Student: The target is a response regulator transcription factor from Intestinimonas: MSVLYAKLMALIKRNQRNVLAGDRMEAGGITLDLARQKAFTEKREITLTPKEFALLRCLMQNKNMVMSREQLLIKCWGYDYEGESRAVDTHIKRLREKLGEHAACIKTVIKAGYRLEG

The starting nanobody, numbered sequentially along its chain, is: QVQLQESGGGLVQAGGSLRLSCAGSGRGFSTYAIAWFRQAPGKEREFVSSIMARGGRTVYRDSVKGRFTIARDNAANAVYLQMNSLKPEDTAVYYCAALKEGSPNDYWGQGTQVTVSS

Predicted complex (target, then binder):
């Protein structure tokens, strides 16, 4: 194994790690740890499915902006989207149930989509 | 990274047609889903139509199905929205957006005005 190859692989790993270094998001009393794929309300961990986590992350990344159901479908379901936009509504409902009192930060914008406020 | 520019808007009588263009520049335009949104004064931005990066699958809001057609030309780095049988309620600023699963950023054009007179 050449010294050049080893140097290159170390630089690639460092760059990937640096891209992930800011992996915490906070809004509305909710914290996401993106590296571990874990969610917390204040200090209490809440258990989310992969789709619930992706949905919450997307709303938090775009806090205070209305996200349409179609935007959320594309960003969270991608190429394996086969269902209707109501899949978003179902997952928002489940997410709200798990967030408890912190669910108030997720607003429904009638006929437009959802907005996370915080 | 990706830059989008809409064109093709204008004033048209009810029943008329317009063709909107979303011209992309920058790296990787063909890997993004492209979606059209519209916003009338005093209303929230609403989804109109989208075309996926792979497979070319299209989605339309119910009120435009059968009247609007979305198509993409990756060689030209462009997406088109053919709008037929236009109605006054189609009057809005039309925006194109580049969306990708898992991406933290969406890219938006500046918008093009469509005005449909009765």
């Amino acid at each position: 194994m050449s010294v050049l190859y080893a140097k290159l692989m170390a630089l690639i790993k460092r760059n990937q790690r640096n891209v992930l270094a800011g992996d915490r998001m906070e809004a509305g009393g909710i914290t996401l740890d993106l590296a571990r794929q874990k969610a917390f309300t204040e200090k209490r961990e809440i258990t989310l499915t992969p789709k619930e986590f992706a949905l919450l992350r997307c709303l938090m990344q775009n806090k205070n902006m209305v996200m349409s159901r179609e935007q959320l479908l594309i960003k969270c379901w991608g190429y394996d989207y086969e269902g209707e936009s109501r899949a978003v509504d179902t997952h928002i409902k489940r997410l709200r149930e798990k967030l408890g009192e912190h669910a108030a930060c997720i607003k429904t914008v009638i006929k437009a989509g959802y907005r996370l406020e915080g | 990274q990706v830059q989008l520019q809409e064109s093709g808007g204008g004033l048209v009588q009810a029943g008329g047609s317009l063709r909107l263009s979303c011209a992309g520049s920058g790296r990787g335009f063909s890997t993004y889903a492209i979606a059209w949104f519209r916003q009338a004064p005093g209303k929230e931005r609403e989804f109109v139509s989208s075309i996926m990066a792979r497979g070319g699958r299209t989605v339309y809001r119910d009120s435009v199905k059968g009247r609007f057609t979305i198509a993409r030309d990756n060689a030209a780095n462009a997406v088109y929205l053919q709008m037929n049988s236009l109605k006054p309620e189609d009057t809005a600023v039309y925006y194109c957006a580049a969306l990708k699963e898992g991406s933290p950023n969406d890219y938006w054009g500046q918008g093009t005005q469509v005005t449909v007179s009765s």

Tutor: All structures here, and all gains or losses in binding, are computed rather than measured.

Student: Is the first trial, L99F in the binder, positive, negative or null for affinity?

Tutor: Strongly negative, by prediction. Leu99, in the binder's CDR3 loop, rests against Gln71 and Ile74 on a target helix. With phenylalanine, no reliable bound arrangement emerges, so the rigid ring may be too bulky there.

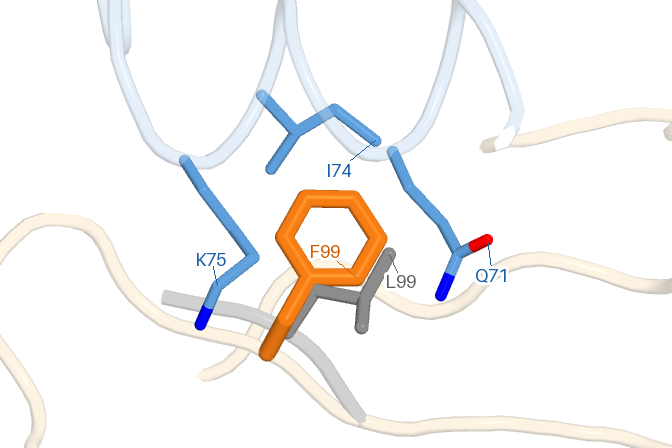
L99F on the earlier pose, with the old side chain gray, the new one orange, and target Gln71, Ile74 and Lys75 blue. Here and below, any dashes link polar atoms that lie close in one sampled model; a bond that most other predictions lack is treated as absent in the text.

Student: Does D106P make the starting binder stick better?

Tutor: No, predicted binding is far worse. Binder Asp106 lies against target Lys75 and forms a salt bridge with it, whereas the variant cannot be placed with confidence. Proline removes the charge and constrains the backbone, and either could matter.

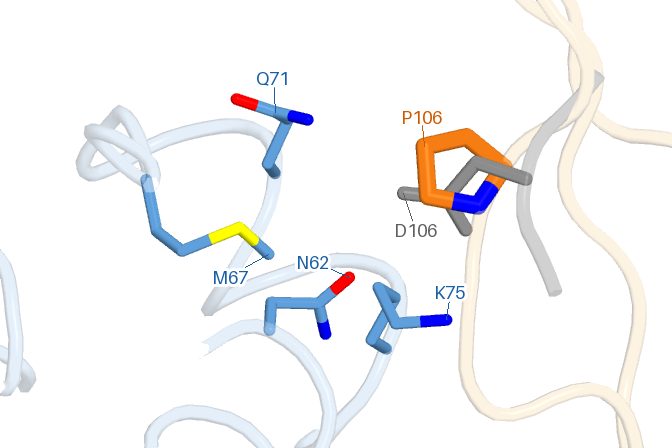
D106P on the earlier pose, with target Asn62, Met67, Gln71 and Lys75.

Student: Does binding survive P104L with D106L intact?

Tutor: No, it is expected to weaken sharply, so the starting design stays. Binder Pro104 only grazes target Gln61 and Lys75, while leucine at 106 cannot replace the salt bridge. The variant's placement is uncertain. Losing Asp106 is a plausible cause, but the mutations are not separated.

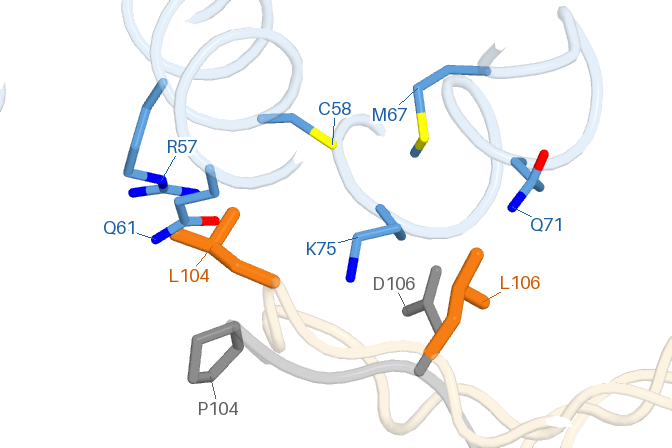
P104L and D106L on the earlier pose, with target Gln61, Gln71 and Lys75.

Student: Might the L99I variant bind more poorly?

Tutor: No, it should bind better, and it becomes the best design so far. Ile99 keeps the packing on target Gln71 and Ile74 and adds Lys75, perhaps because its branching suits this helix. Elsewhere, binder Ala33 meets target Tyr79, binder Ser50 hydrogen-bonds to target Glu70, and binder Arg54 forms a salt bridge with target Asp80. Binder Asp106 loses its packing against Lys75.

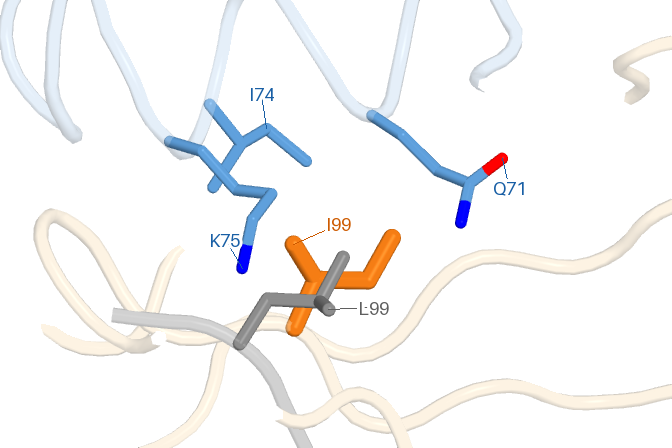
L99I with target Gln71, Ile74 and Lys75.

Student: How do A53S, I99L and S103F together rate for affinity?

Tutor: Negative, the prediction says, so Ile99 stays. In CDR2, Ser53 loses alanine's contact with target Tyr79. Leu99 touches the same residues as isoleucine, and Phe103 keeps the backbone hydrogen bond to target Lys75 without adding packing. The binder shifts, and its Thr31 and Ala33 lose contacts with Tyr79, as does its Ser50 with target Glu70. No single mutation can be blamed.

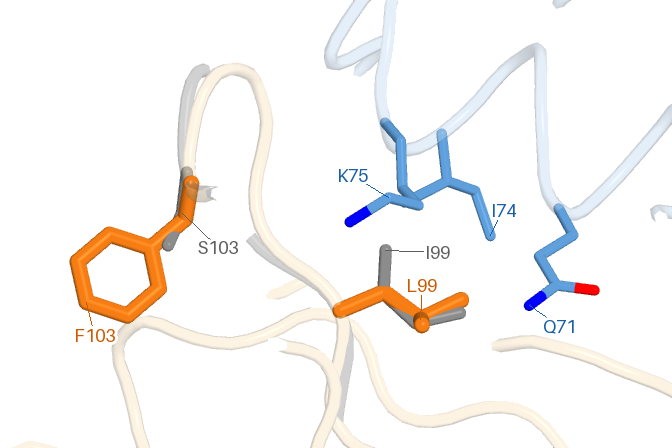
I99L and S103F, with the old binder laid onto the new pose, beside target Gln71, Ile74 and Lys75.

Student: Does E101P with G102D make the binder stick better?

Tutor: Yes, predicted binding improves, and both are carried forward. Pro101 still lies against target Gly78 and Tyr79, though it loses glutamate's hydrogen bond to the Tyr79 backbone. Asp102 gives up glycine's backbone bond to target Lys75 and only brushes that residue and target Arg57. Binder Ala33 gains a backbone hydrogen bond to Tyr79. Proline may steady the loop, and aspartate may suit its positive neighbours.

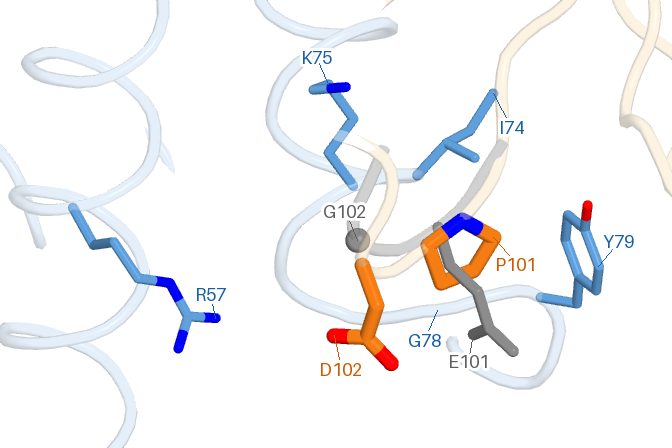
E101P and G102D with target Arg57, Lys75, Gly78 and Tyr79.

Student: Does binding survive A53S, S103F and P104S intact?

Tutor: Yes, and it is predicted to improve, making this the best design so far. Phe103 now packs against target Ala54, Arg57, Cys58 and Gln61 on a second helix, and its backbone bond moves from target Lys75 to Asn62. Ser104, where proline made only glancing contacts, forms a backbone bond to Lys75, as do binder Lys100 and Asp102. Ser53 keeps only a light touch on target Tyr79.

A53S and S103F also appeared in the fifth trial, so context seems to matter. Perhaps the reshaped loop lets the ring reach this patch.

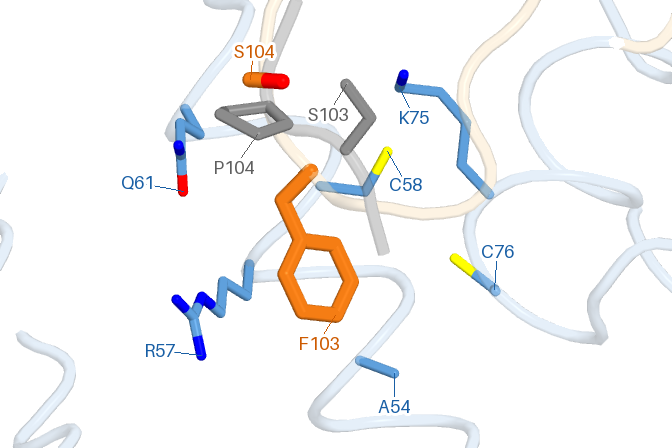
S103F and P104S, with the old binder laid onto the new pose, beside target Ala54, Arg57, Cys58, Gln61 and Lys75.

Student: Might P101W with D106Q bind more poorly?

Tutor: Yes, much poorer binding is expected, with no dependable pose. Binder Pro101 rests on target Tyr79, while Asp106 hydrogen-bonds to target Gln71 and pairs with Lys75. Tryptophan adds bulk and glutamine removes the charge, and either could be responsible.

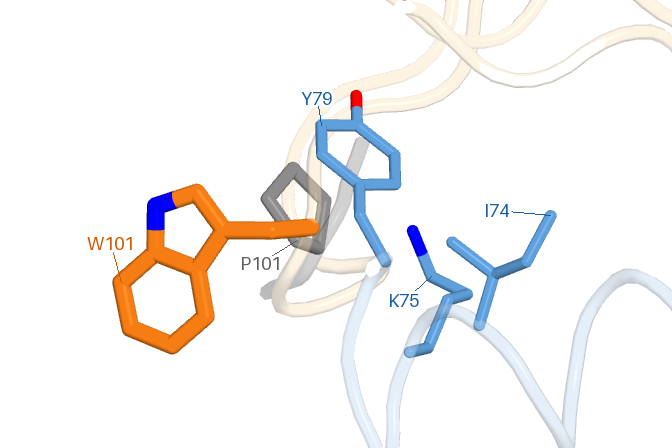
P101W on the earlier pose, with target Ile74, Lys75 and Tyr79.

Student: Rate F103S as positive, negative or null for affinity.

Tutor: Negative, as modelled. Serine makes a backbone hydrogen bond to target Lys75, but the ring's packing on target Ala54, Arg57, Cys58 and Gln61 disappears. Binder Glu44 also loses a salt bridge with target Arg115. This lone mutation suggests that Phe103 itself contributes, and the ring is kept.

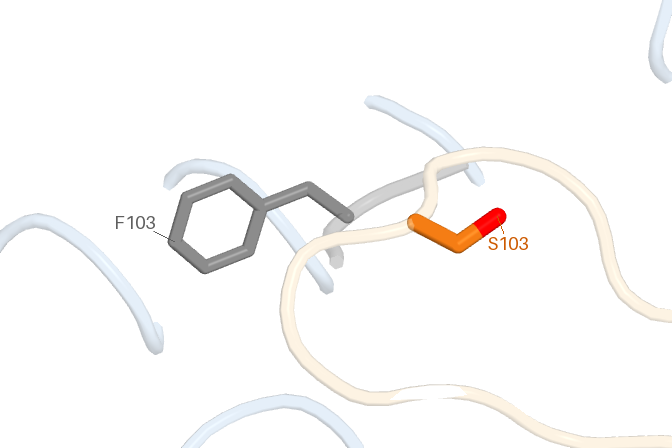
F103S, with the old binder laid onto the new pose.

Student: Does F103S with N105D make it stick better?

Tutor: No, computed binding is far worse. Ser103 again lacks the ring's packing, and binder Lys100 and Asp102 lose their backbone bonds to target Lys75. Binder Asn105 skims target Asn62 and Met65, whereas Asp105 skims Lys75. The drop exceeds that of F103S alone, so N105D seems to add harm, though its own faint contacts do not explain why.

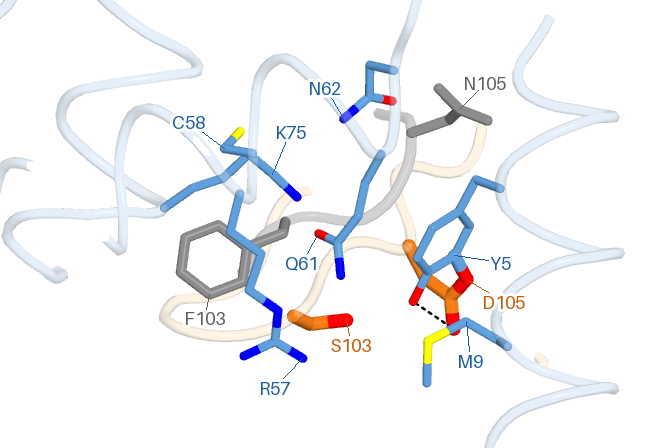
F103S and N105D with target Arg57, Cys58, Gln61, Asn62 and Lys75.

Student: Does binding survive A33D, S50E and D106S intact?

Tutor: No, it is predicted to weaken greatly, and no convincing complex forms. Binder Ala33 sits against target Tyr79, Ser50 hydrogen-bonds to target Glu70, and Asp106 holds target Gln71 and Lys75. The mutations could crowd a charge against the tyrosine, set two acids together and remove a salt bridge. Their separate costs are unknown.

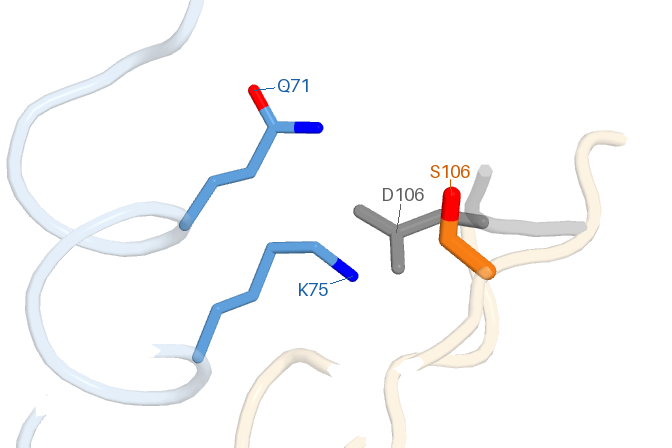
D106S on the earlier pose, with target Gln71 and Lys75.

Student: Might the F103E variant bind more poorly?

Tutor: Yes, far poorer binding is expected. Glu103 makes a backbone bond to target Lys75, but neither replaces the ring's packing nor pairs with target Arg57. Binder Lys100, Asp102 and Ser104 all lose their backbone bonds to Lys75. Taken with the serine result, this suggests the patch prefers a large nonpolar group despite its arginine.

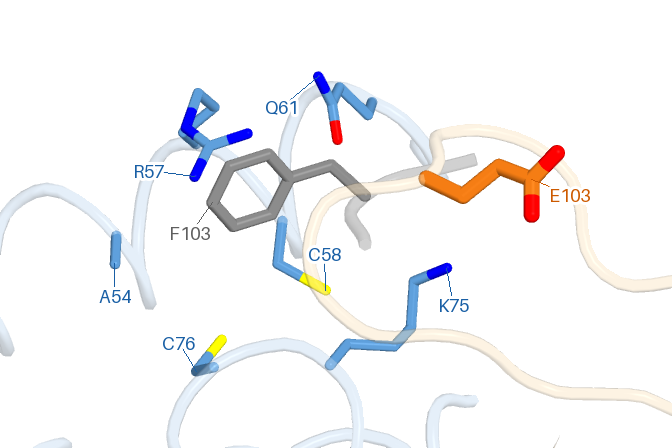
F103E with target Ala54, Arg57, Cys58, Gln61 and Lys75.

Student: How does I99L alone rate for affinity?

Tutor: Positive, by prediction, giving a new best design so far. Leucine keeps the packing on target Ile74 and the backbone bond to Tyr79, but leans on target Glu70 instead of Gln71. Binder Glu44 gains contact with target Val66, and the backbone bond of binder Phe103 moves from target Asn62 to Gln61. Isoleucine was favored earlier, so the better shape apparently depends on the surrounding loop.

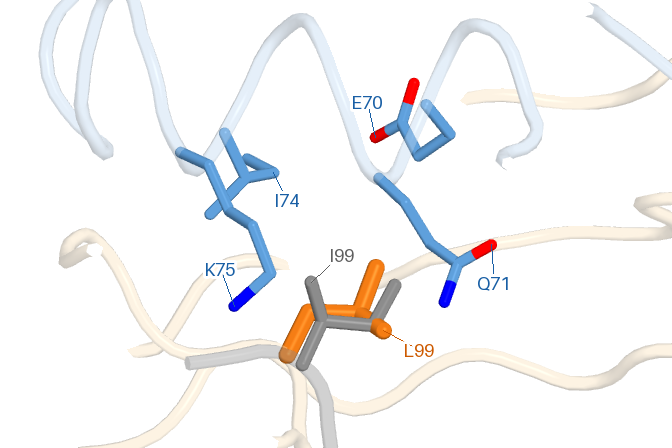
I99L with target Glu70, Gln71, Ile74 and Lys75.

Student: Does D102I make that design stick better?

Tutor: No, modelled binding is worse, and Asp102 stays. Both residues make a backbone hydrogen bond to target Lys75, so the contacts do not explain it. A negative charge may simply suit these positive surroundings better than a hydrocarbon does.

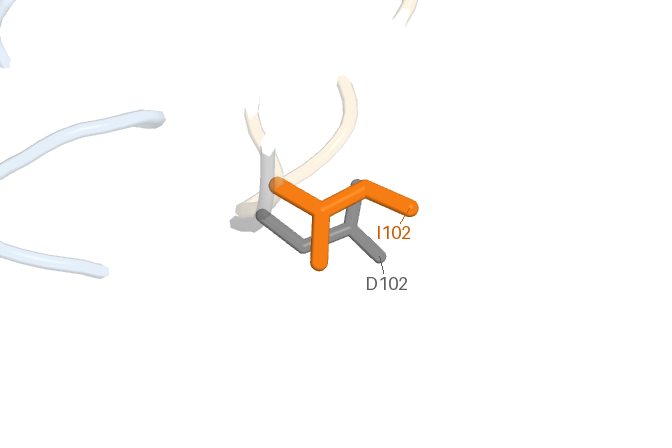
D102I in close-up.

Student: Does binding survive Y32L intact?

Tutor: Yes, it is predicted to stay about the same, and the mutation is not adopted. Either residue at this CDR1 position hardly reaches target Tyr79, so the binder's ring probably adds little.

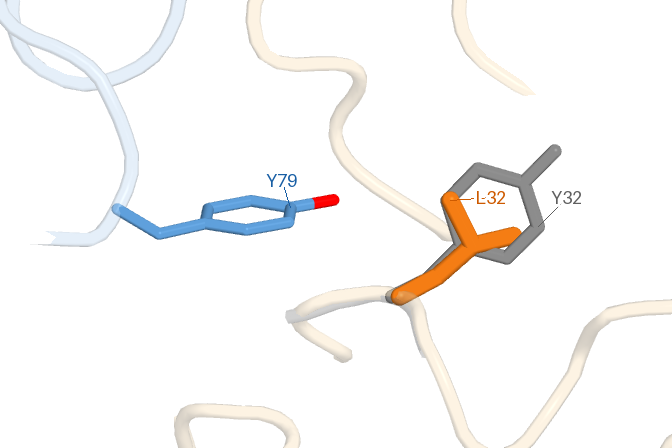
Y32L with target Tyr79.

Student: Might S50R with D106M bind more poorly?

Tutor: Yes, a large loss is expected, and the binder has no trustworthy placement. Arginine could in principle pair with target Glu70, but may not fit where little Ser50 hydrogen-bonds to it. Methionine cannot reproduce the polar links from binder Asp106 to target Gln71 and Lys75. That loss alone might explain the result.

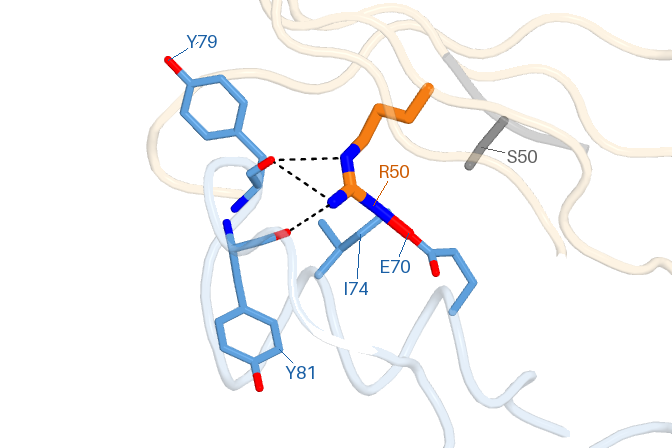
S50R with target Glu70, Ile74, Tyr79 and Tyr81.

Student: Is T31L with L99W positive, negative or null?

Tutor: Strongly negative in the prediction, again without a reliable pose. Binder Thr31 only grazes target Tyr79, whereas Leu99 nestles against target Glu70 and Ile74. An oversized ring at 99 would fit the L99F result, although T31L may also contribute.

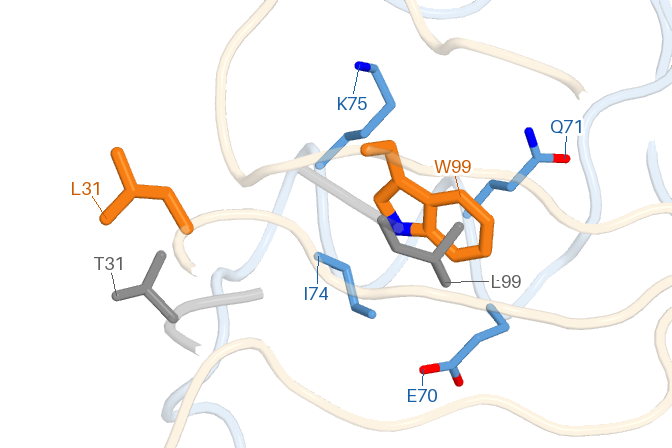
L99W and T31L with target Glu70, Gln71, Ile74 and Lys75.

Student: Does T31V make the binder stick better?

Tutor: No, predicted binding stays roughly where it was, so Thr31 remains. Valine swaps a hydroxyl for a methyl, and both residues only brush target Tyr79, suggesting the hydroxyl matters little.

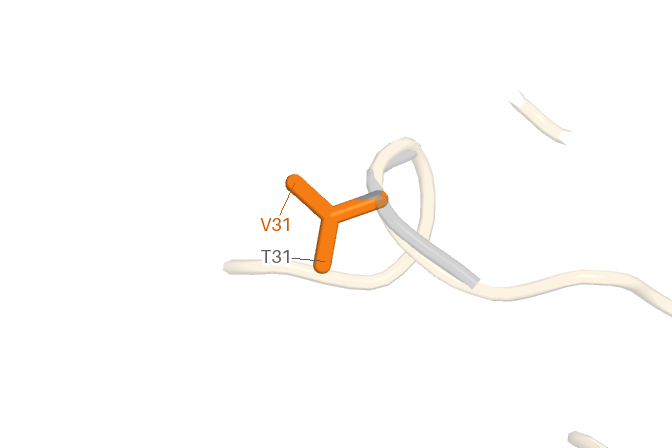
T31V in close-up.

Student: Which design is best overall?

Tutor: The one from the lone I99L trial, with a confidently modelled interface and far better predicted binding than the start. It carries A53S, E101P, G102D, S103F and P104S, with the original Leu99 restored: QVQLQESGGGLVQAGGSLRLSCAGSGRGFSTYAIAWFRQAPGKEREFVSSIMSRGGRTVYRDSVKGRFTIARDNAANAVYLQMNSLKPEDTAVYYCAALKPDFSNDYWGQGTQVTVSS

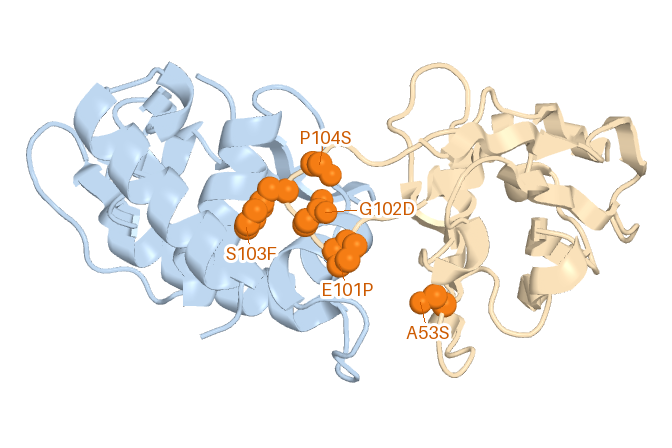
The final complex, with the target pale blue, the binder pale orange and side chains that differ from the start as orange spheres.

Student: What does this target want from a binder?

Tutor: The predictions favor a CDR3 that engages two target helices. It has a medium aliphatic residue at 99 against target Ile74, phenylalanine at 103 against target Ala54, Arg57 and Cys58, and aspartate at 106 for target Gln71 and Lys75. Binder Pro101 rests on target Tyr79, while Asp102 and Ser104 offer backbone bonds to Lys75.

Around that loop, the favored design keeps small residues, Ala33 by target Tyr79 and Ser50 by target Glu70, though neither is varied alone. Binder Met52 also covers Tyr79, and binder Arg57 bonds to the backbone of target Tyr81. From the framework, Phe37 meets target Ser68 and Gln71, Phe47 meets target Glu70, and Glu44 pairs with target Arg115.

Binder positions 31 and 32 tolerate the single mutations tried. The predictions disfavor aromatic rings at 99, isoleucine at 102, serine or glutamate at 103, probably aspartate at 105, and every variant that gives up Asp106.